The target is the flagellar protein FlgN from Geobacter, or possibly one domain of it. The binding site is a helical surface that mixes charged, polar and hydrophobic side chains.

Target sequence: MSMTLGDLLVDAERQSSLLLQEAEKLLRDLDIIADDELAQLLARRQEIVDWFQNFDVRLYDCMDGSPDAQAAVAKFRICQKETMERILEIDAMTVALAKGRLASIGDALAACAKEAKVLSAYGETVGGTRRHRLDSVL

The binder is an antibody Fv, starting from these sequences: VH: QVQLQESGPGLVKPSETLSLTCAVSGYSISSYLSVGWIRQPPGKGLEWIGSISRYGSTYYNPSLKSRVTISVDTSKNQFSLKLSSVTAADTAVYYCAGVRYWYYGLDNWGQGTLVTVSS VL: QSVLTQPPSVSAAPGQKVTISCSGSSSNIGDYDISWYQQLPGTAPKRLIYDNSNRASGIPDRFSGSKSGTSATLGITGLQTGDEADYYCGTIEGSGAIVFGGGTKLEIK

Predicted structure:
């Protein structure tokens, strides 16, 4: 069964809108999202990407070469580009926040390791007597 | 700053065609996924009339489908409604509206214009 | 055709909280996002909530939305006399059809 060009383009806009919605949700909820919810979100995004896998073939199968068909596709490509650029922008913000959170965790772990080394050094130096806080390490 | 403004005759005779135009400012009509018309009879709820996608696909309320035509003039940044063979039951406030993304709903609404169908 | 069912009216005193329900089916609420619209007397509808729970720009946080299964809810806290209006839920189906609930009149007494 063939679908009209207009129907295919509307379906594609719906898929792009869903992809944008998923990107916005992840950015909004990044700091509270559970692992299984994140996996489900990424799976849904992958399904949308897979829907586009052979889109150019489906698009050409619906085109009749008319000026109206060419104009509709040109309009679609402009709108799609804008939506994809927005998605990429949101994803870049999400990645930047995630990297910042990982760096903060790394800084905290390094501070903990540095405190342990200072405590160990004081234990060796003073024969087990220890009064030093880790205030000079931080 | 996005504004939608309905215009057209406020009084239409029975059996004639109701014709309305929506002018869009502050936003390109081509940036909407779809634009459309909603009406509200006095004292009643909202009724979707129909919509047109940026690609020219039309979607009409089945109860009105045979009488409705919606069209777009992108060069004027306007879209229109024609409802043929009107009766007193078509008396309502008519709103134009736009949809940017499916999950946004109806982002922008016009102020509405009352159309009375009367002899 | 899809149907979204709302109570015809609700009432509460100033300062109180009210909820307005919107019931549908898997083919409208279940599959699609719900928006809420406020219509003050004599004015056009205005979007309050989109994407089930996101407030539109300029809408105070005493307005809230949620969706669970085939049901959606608009919550309004700290009721003010200016909140007296009709409230509609709505959705856009995959077909492109736009569906509204029957509307709920909020009376502040």
């Amino acid at each position: 069964m063939s679908m009209t060009l207009g129907d295919l383009l509307v379906d594609a806009e719906r898929q792009s809108s869903l992809l944008l919605q998923e990107a916005e949700k992840l950015l909004r909820d990044l700091d509270i999202i559970a692992d299984d919810e994140l996996a489900q979100l990424l799976a849904r995004r992958q399904e949308i990407v897979d829907w586009f896998q052979n889109f150019d073939v489906r698009l050409y199968d619906c085109m009749d070469g008319s000026p109206d068909a060419q104009a509709a596709v040109a309009k679609f490509r402009i709108c799609q580009k804008e939506t994809m650029e927005r998605i990429l922008e949101i994803d870049a913000m999400t990645v930047a926040l995630a990297k910042g959170r990982l760096a903060s965790i790394g800084d905290a772990l390094a501070a903990c390791a540095k405190e342990a080394k200072v405590l160990s050094a004081y234990g060796e130096t003073v024969g087990g007597t220890r009064r030093h806080r880790l205030d000079s390490v931080l | 700053q996005v504004q939608l403004q309905e215009s057209g005759p406020g009084l239409v005779k029975p059996s004639e065609t109701l014709s309305l135009t929506c002018a869009v400012s502050g936003y390109s009509i081509s940036s909407y996924l779809s634009v459309g018309w909603i009406r509200q009879p006095p004292g009643k709820g909202l009724e979707w009339i129909g919509s047109i996608s940026r690609y020219g696909s039309t979607y009409y309320n089945p109860s009105l489908k045979s009488r409705v035509t919606i069209s777009v003039d992108t060069s004027k940044n306007q879209f229109s409604l024609k409802l043929s063979s009107v009766t007193a039951a078509d008396t309502a406030v008519y709103y134009c509206a736009g949809v940017r993304y499916w999950y946004y709903g109806l982002d922008n609404w016009g102020q509405g214009t009352l159309v009375t169908v009367s002899s | 055709q899809s149907v979204l069912t709302q109570p015809p009216s609700v009432s509460a005193a100033p300062g109180q909280k009210v909820t307005i329900s919107c019931s549908g089916s898997s083919s409208n609420i279940g599959d699609y996002d719900i928006s809420w619209y406020q219509q003050l007397p004599g004015t056009a509808p205005k979007r309050l909530i989109y994407d089930n729970s996101n407030r539109a720009s300029g809408i105070p946080d005493r307005f809230s939305g949620s969706k669970s299964g085939t049901s959606a809810t608009l919550g309004i806290t700290g009721l003010q006399t200016g909140d007296e209006a009709d409230y509609y839920c709505g959705t856009i189906e995959g077909s492109g059809a736009i569906v509204f609930g029957g509307g709920t009149k909020l009376e502040i007494k």

The prefixes H: and L: mark the binder's heavy and light chains, each numbered sequentially, and unprefixed residues belong to the target. All structures and binding outcomes here come from computation, not measurement.

In the starting model, CDR-H2 lies against target L9, E13 and the region around K75. CDR-H3 runs along the helix from V10 to E24, and the light chain reaches R14 and Q21. Each mutant is compared with the working design, the best one so far.

If H:Y55M, H:Y101E and L:I92E go ahead, the working design is predicted to remain the better binder. H:Y55 in CDR-H2 packs against target L9, E13, A72, K75 and F76 and hydrogen bonds to E13. H:Y101 in CDR-H3 rests on S17 and L20, while L:I92 in CDR-L3 makes no lasting contact. Removing two aromatic rings together may cost too much packing, but the mutant has no reliable pose in which to check this.

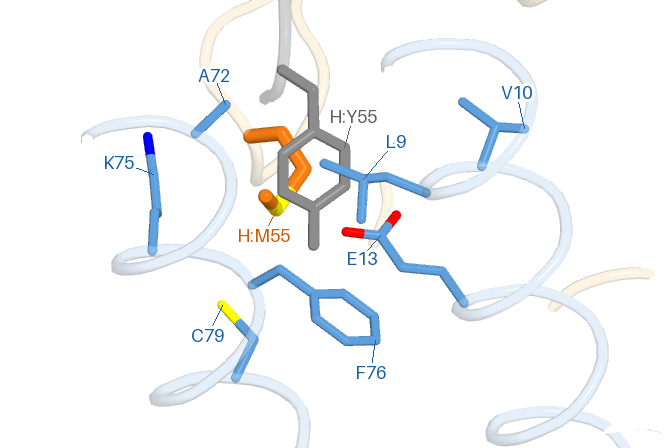
H:Y55M near target L9, E13, K75 and F76, with the old side chain in gray, the new one in orange and target residues in blue. In every panel, a dashed line is a polar contact in that particular model; the text goes by what most predictions agree on, which may be fewer bonds.

Bearing H:S53G, H:Y55F and L:D51V, the binder is expected to bind less strongly. Phenylalanine lacks the hydroxyl that H:Y55 offers target E13, and valine cannot keep the hydrogen bond from L:D51 in CDR-L2 to Q21. Glycine may loosen CDR-H2, where H:S53 only grazes V10. Any of these could matter, and the mutant's placement is too uncertain to tell.

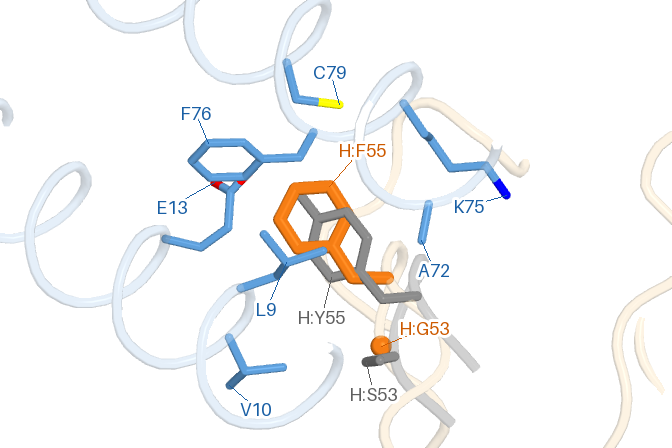
H:Y55F and H:S53G laid onto the working design's pose, near target V10, E13 and F76.

With H:Y55M, H:S57P and L:I92E, modelled engagement with the target intensifies. H:M55 gives up the tyrosine's hydrogen bond and its contact with target A72, but keeps L9, E13, K75 and F76 and adds V10. A flexible, nonpolar side chain plausibly suits this largely hydrophobic patch. Where H:S57 only brushed G6 and D7, proline packs against G6 and V10, and may also stiffen CDR-H2. L:E92 forms a new salt bridge with R14. Some packing is lost elsewhere: H:L33 on E13, H:R54 on K75 and L:D51 on Q21.

All three substitutions enter the working design. Two also appeared in the first mutant, so the different outcome lies with adding H:P57, keeping H:Y101, or both.

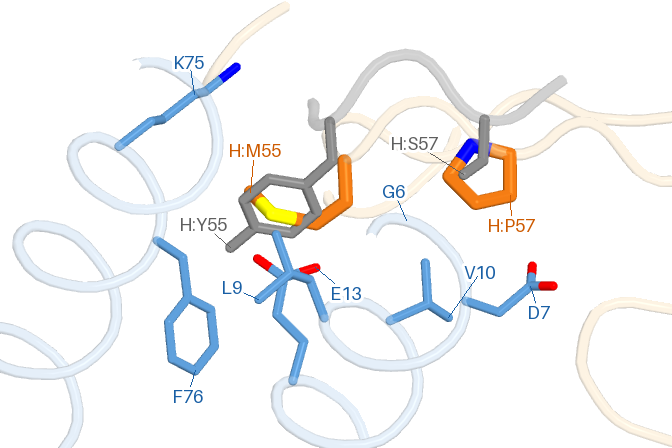
H:Y55M and H:S57P beside target G6, L9, V10, E13 and F76.

The pair H:P57S and H:Y101S severely compromises predicted affinity. Serine replaces both the proline that covers target G6 and V10 and the tyrosine that covers L20. Lost nonpolar contact at either end of the site is a reasonable inference, though no dependable pose emerges. The working design stands.

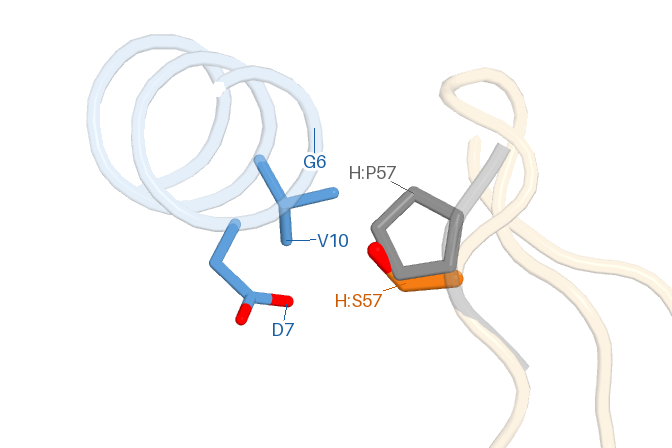
H:P57S laid onto the working design's pose, near target G6, D7 and V10.

If H:R54G and H:Y59M are introduced in CDR-H2, the working design is expected to stay far ahead. H:R54 forms a salt bridge with target E13, packs against E13 and C79, and hydrogen bonds to K75 through the backbone. H:Y59 only skims D7 and V10. Losing the arginine side chain seems the likelier cause, but the mutant cannot be placed with confidence.

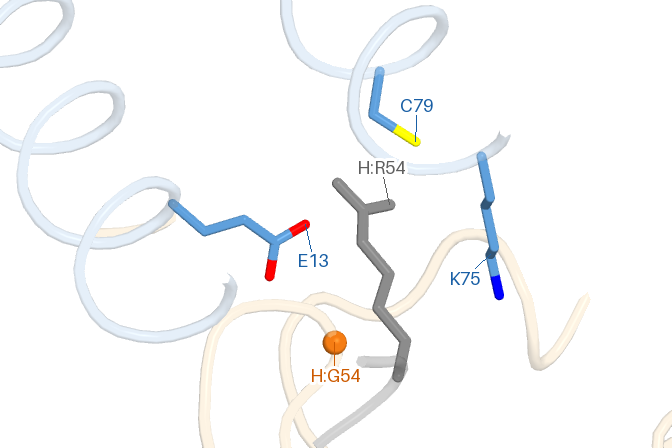
H:R54G laid onto the working design's pose, near target E13, K75 and C79.

Carrying H:S53T and H:Y103L, the binder is predicted to hold the target less tightly. H:Y103 in CDR-H3 lies on target S17 and Q21 and hydrogen bonds to E24, a bond leucine cannot make. Threonine adds a branch where H:S53 sits just at the edge of V10 and E13. Without a trustworthy pose, neither explanation can be singled out.

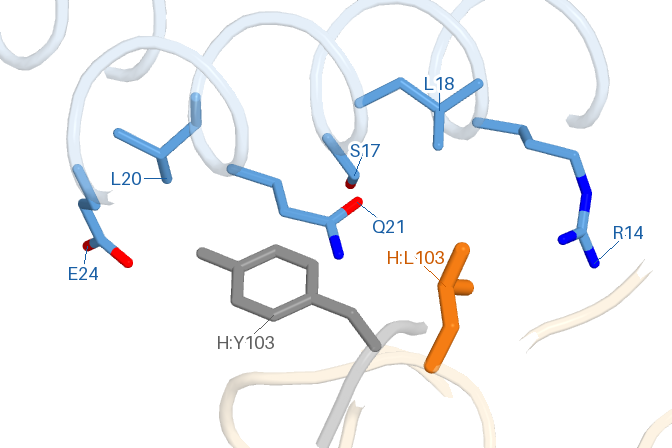
H:Y103L laid onto the working design's pose, near target S17, Q21 and E24.

In the H:S53D, H:Y59W and H:Y101G mutant, computed engagement fades sharply, and the pose is unresolved. Aspartate would bring a negative charge close to target E13, tryptophan adds bulk near D7 and V10, and glycine leaves nothing to cover L20. The effects cannot be separated.

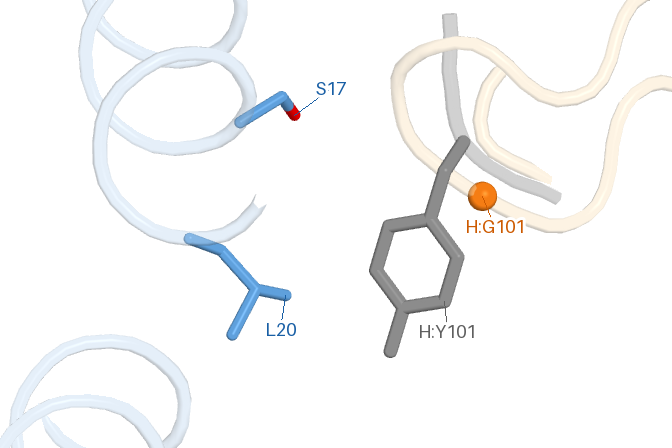
H:Y101G laid onto the working design's pose, near target S17 and L20.

Together, H:Y101E and H:D107E greatly boost predicted affinity. Like the tyrosine, H:E101 packs against target L20, and it adds a hydrogen bond to S17. Glutamate seems long enough to lay its methylene groups on the leucine while its tip reaches the serine, which serine or glycine could hardly do. H:107, also in CDR-H3, has no stable target contact before or after, although an indirect effect is possible.

Both substitutions are kept. H:Y101E was also part of the unsuccessful first mutant, so its value may depend on its neighbors, such as H:P57 or H:E107.

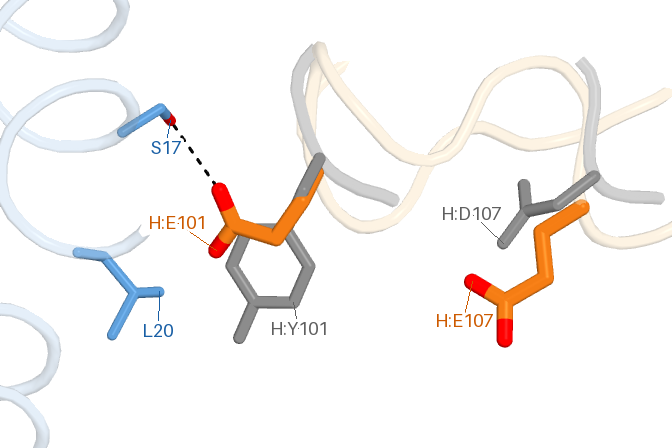
H:Y101E and H:D107E, shown with target S17 and L20.

If H:Y103S and L:Y32I are made, the working design should, by prediction, remain much the better binder. Serine keeps a hydroxyl but is probably too short to span target S17 and Q21 and reach E24 as H:Y103 does. L:Y32 in CDR-L1 now only grazes R14, which makes the heavy-chain change more suspect, though no convincing pose confirms it.

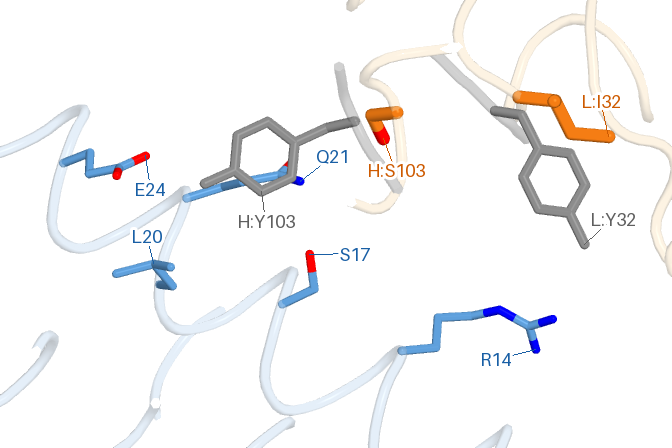
H:Y103S and L:Y32I near target R14, S17, Q21 and E24.

Bearing H:R54I, H:Y59L and H:E101N, the binder is modelled as binding far less strongly, with no well-defined pose. Isoleucine cannot form a salt bridge with target E13. Asparagine, shorter than glutamate, may fail to reach both S17 and L20. The H:Y59L substitution alters only a marginal contact with D7 and V10.

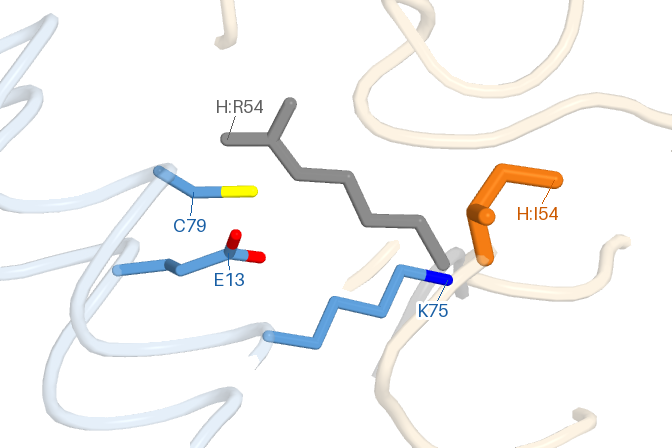
H:R54I laid onto the working design's pose, near target E13, K75 and C79.

With H:V99I and L:G96N, predicted engagement grows stronger. The glycine in CDR-L3 had no persistent contact, whereas L:N96 hydrogen bonds to target R14. An amide oxygen is a natural acceptor for arginine, and it gives R14 a polar partner alongside L:E92. H:99 in CDR-H3 has no steady target contact as either residue, so any contribution from it is probably indirect. Both substitutions join the working design.

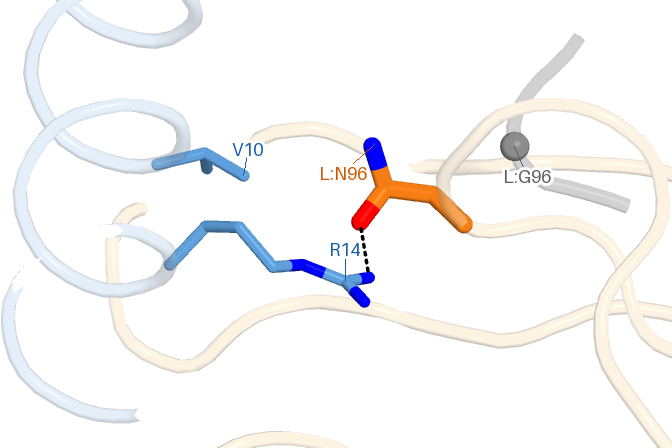
L:G96N beside target V10 and R14.

The combination of H:V35W and H:R100E leaves predicted affinity about the same. Neither position, in CDR-H1 and CDR-H3 respectively, engages the target before or after, which may explain why added bulk and a charge reversal are tolerated. H:Y103 picks up packing against target S17 without evident benefit, and the working design is retained.

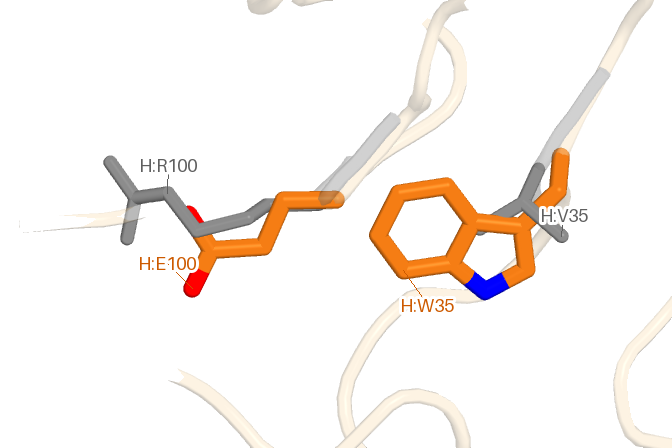
H:R100E and H:V35W, with no target residue close enough to be drawn.

If H:R54Q and L:N54D go ahead, the working design is predicted to be the better binder by a wide margin. H:Q54 keeps the backbone hydrogen bond to target K75 and packs against it, but loses the salt bridge and packing with E13, as well as the contact with C79. L:54 in CDR-L2 merely brushes R28 in either form.

The interface also shifts. H:Y59 and H:W102 gain hydrogen bonds to D7 and E13 respectively, and L:D51 gains a salt bridge with K25. Meanwhile H:M55, H:E101 and H:Y103 lose packing on K75, L20 and E24. The new polar contacts apparently do not compensate. Every mutant lacking H:R54 fares far worse, which suggests that its charge and reach matter, although each carries other substitutions.

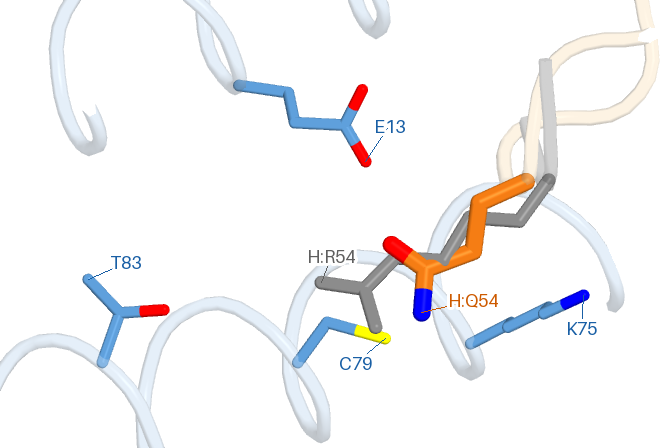
H:R54Q near target E13, K75, C79 and T83.

Carrying H:L33Y, L:D33N and L:N54K, the binder is expected to bind much more weakly. Tyrosine may crowd the spot where H:L33 in CDR-H1 just meets target E13 and S17. Asparagine could alter the hydrogen bond from L:D33 in CDR-L1 to Q21, and lysine puts a positive charge near R28. With no secure pose, these remain conjectures.

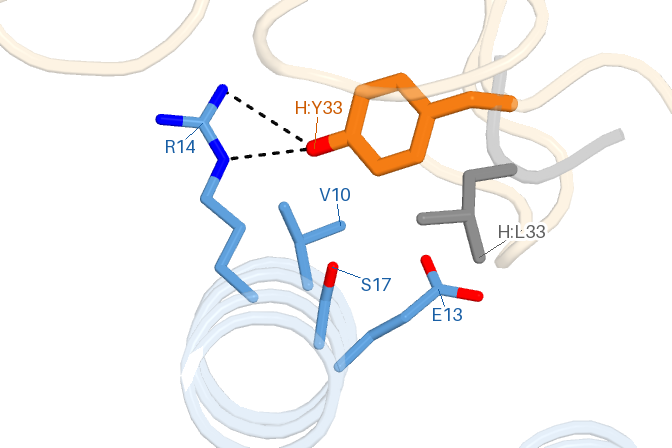
H:L33Y near target V10, E13, R14 and S17.

The best design overall carries H:Y55M, H:S57P, H:V99I, H:Y101E, H:D107E, L:I92E and L:G96N. It is predicted to bind far better than the starting Fv, and its interface is modelled with confidence.

Final sequences: VH: QVQLQESGPGLVKPSETLSLTCAVSGYSISSYLSVGWIRQPPGKGLEWIGSISRMGPTYYNPSLKSRVTISVDTSKNQFSLKLSSVTAADTAVYYCAGIREWYYGLENWGQGTLVTVSS VL: QSVLTQPPSVSAAPGQKVTISCSGSSSNIGDYDISWYQQLPGTAPKRLIYDNSNRASGIPDRFSGSKSGTSATLGITGLQTGDEADYYCGTEEGSNAIVFGGGTKLEIK

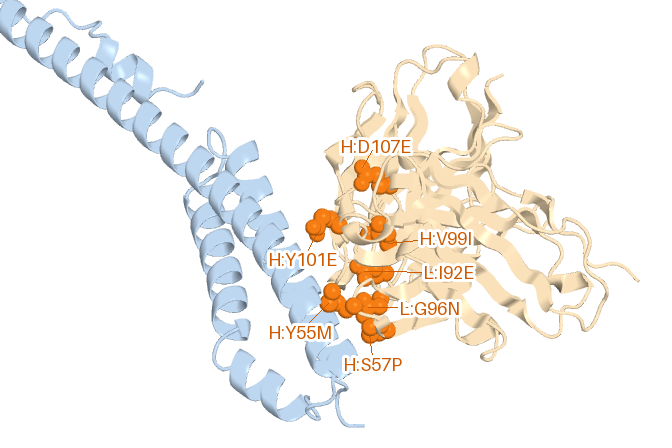
The whole final complex, with the target in pale blue, the binder in pale orange and side chains that differ from the start as orange spheres.

The predictions favor a binder that follows the target's helix from G6 to E24 and matches its changing chemistry. At one end, nonpolar H:M55 and H:P57 cover G6, L9, V10 and F76, while the long, positive H:R54 pairs with E13. Target R14 is met by packing from H:W102 and by oxygen-bearing side chains, glutamate at L:92 and asparagine at L:96. Farther along, glutamate at H:101 serves both S17 and L20, tyrosines at H:103 and H:104 hydrogen bond to E24, and aspartates at L:33 and L:51 hydrogen bond to Q21.

The same predictions argue against neutral residues at H:54, short side chains at H:101 and loss of the tyrosine at H:103. More tentatively, they discourage disturbing the partners of Q21 or adding bulk at H:33. Because every mutant combines substitutions, these preferences are best supported as a set.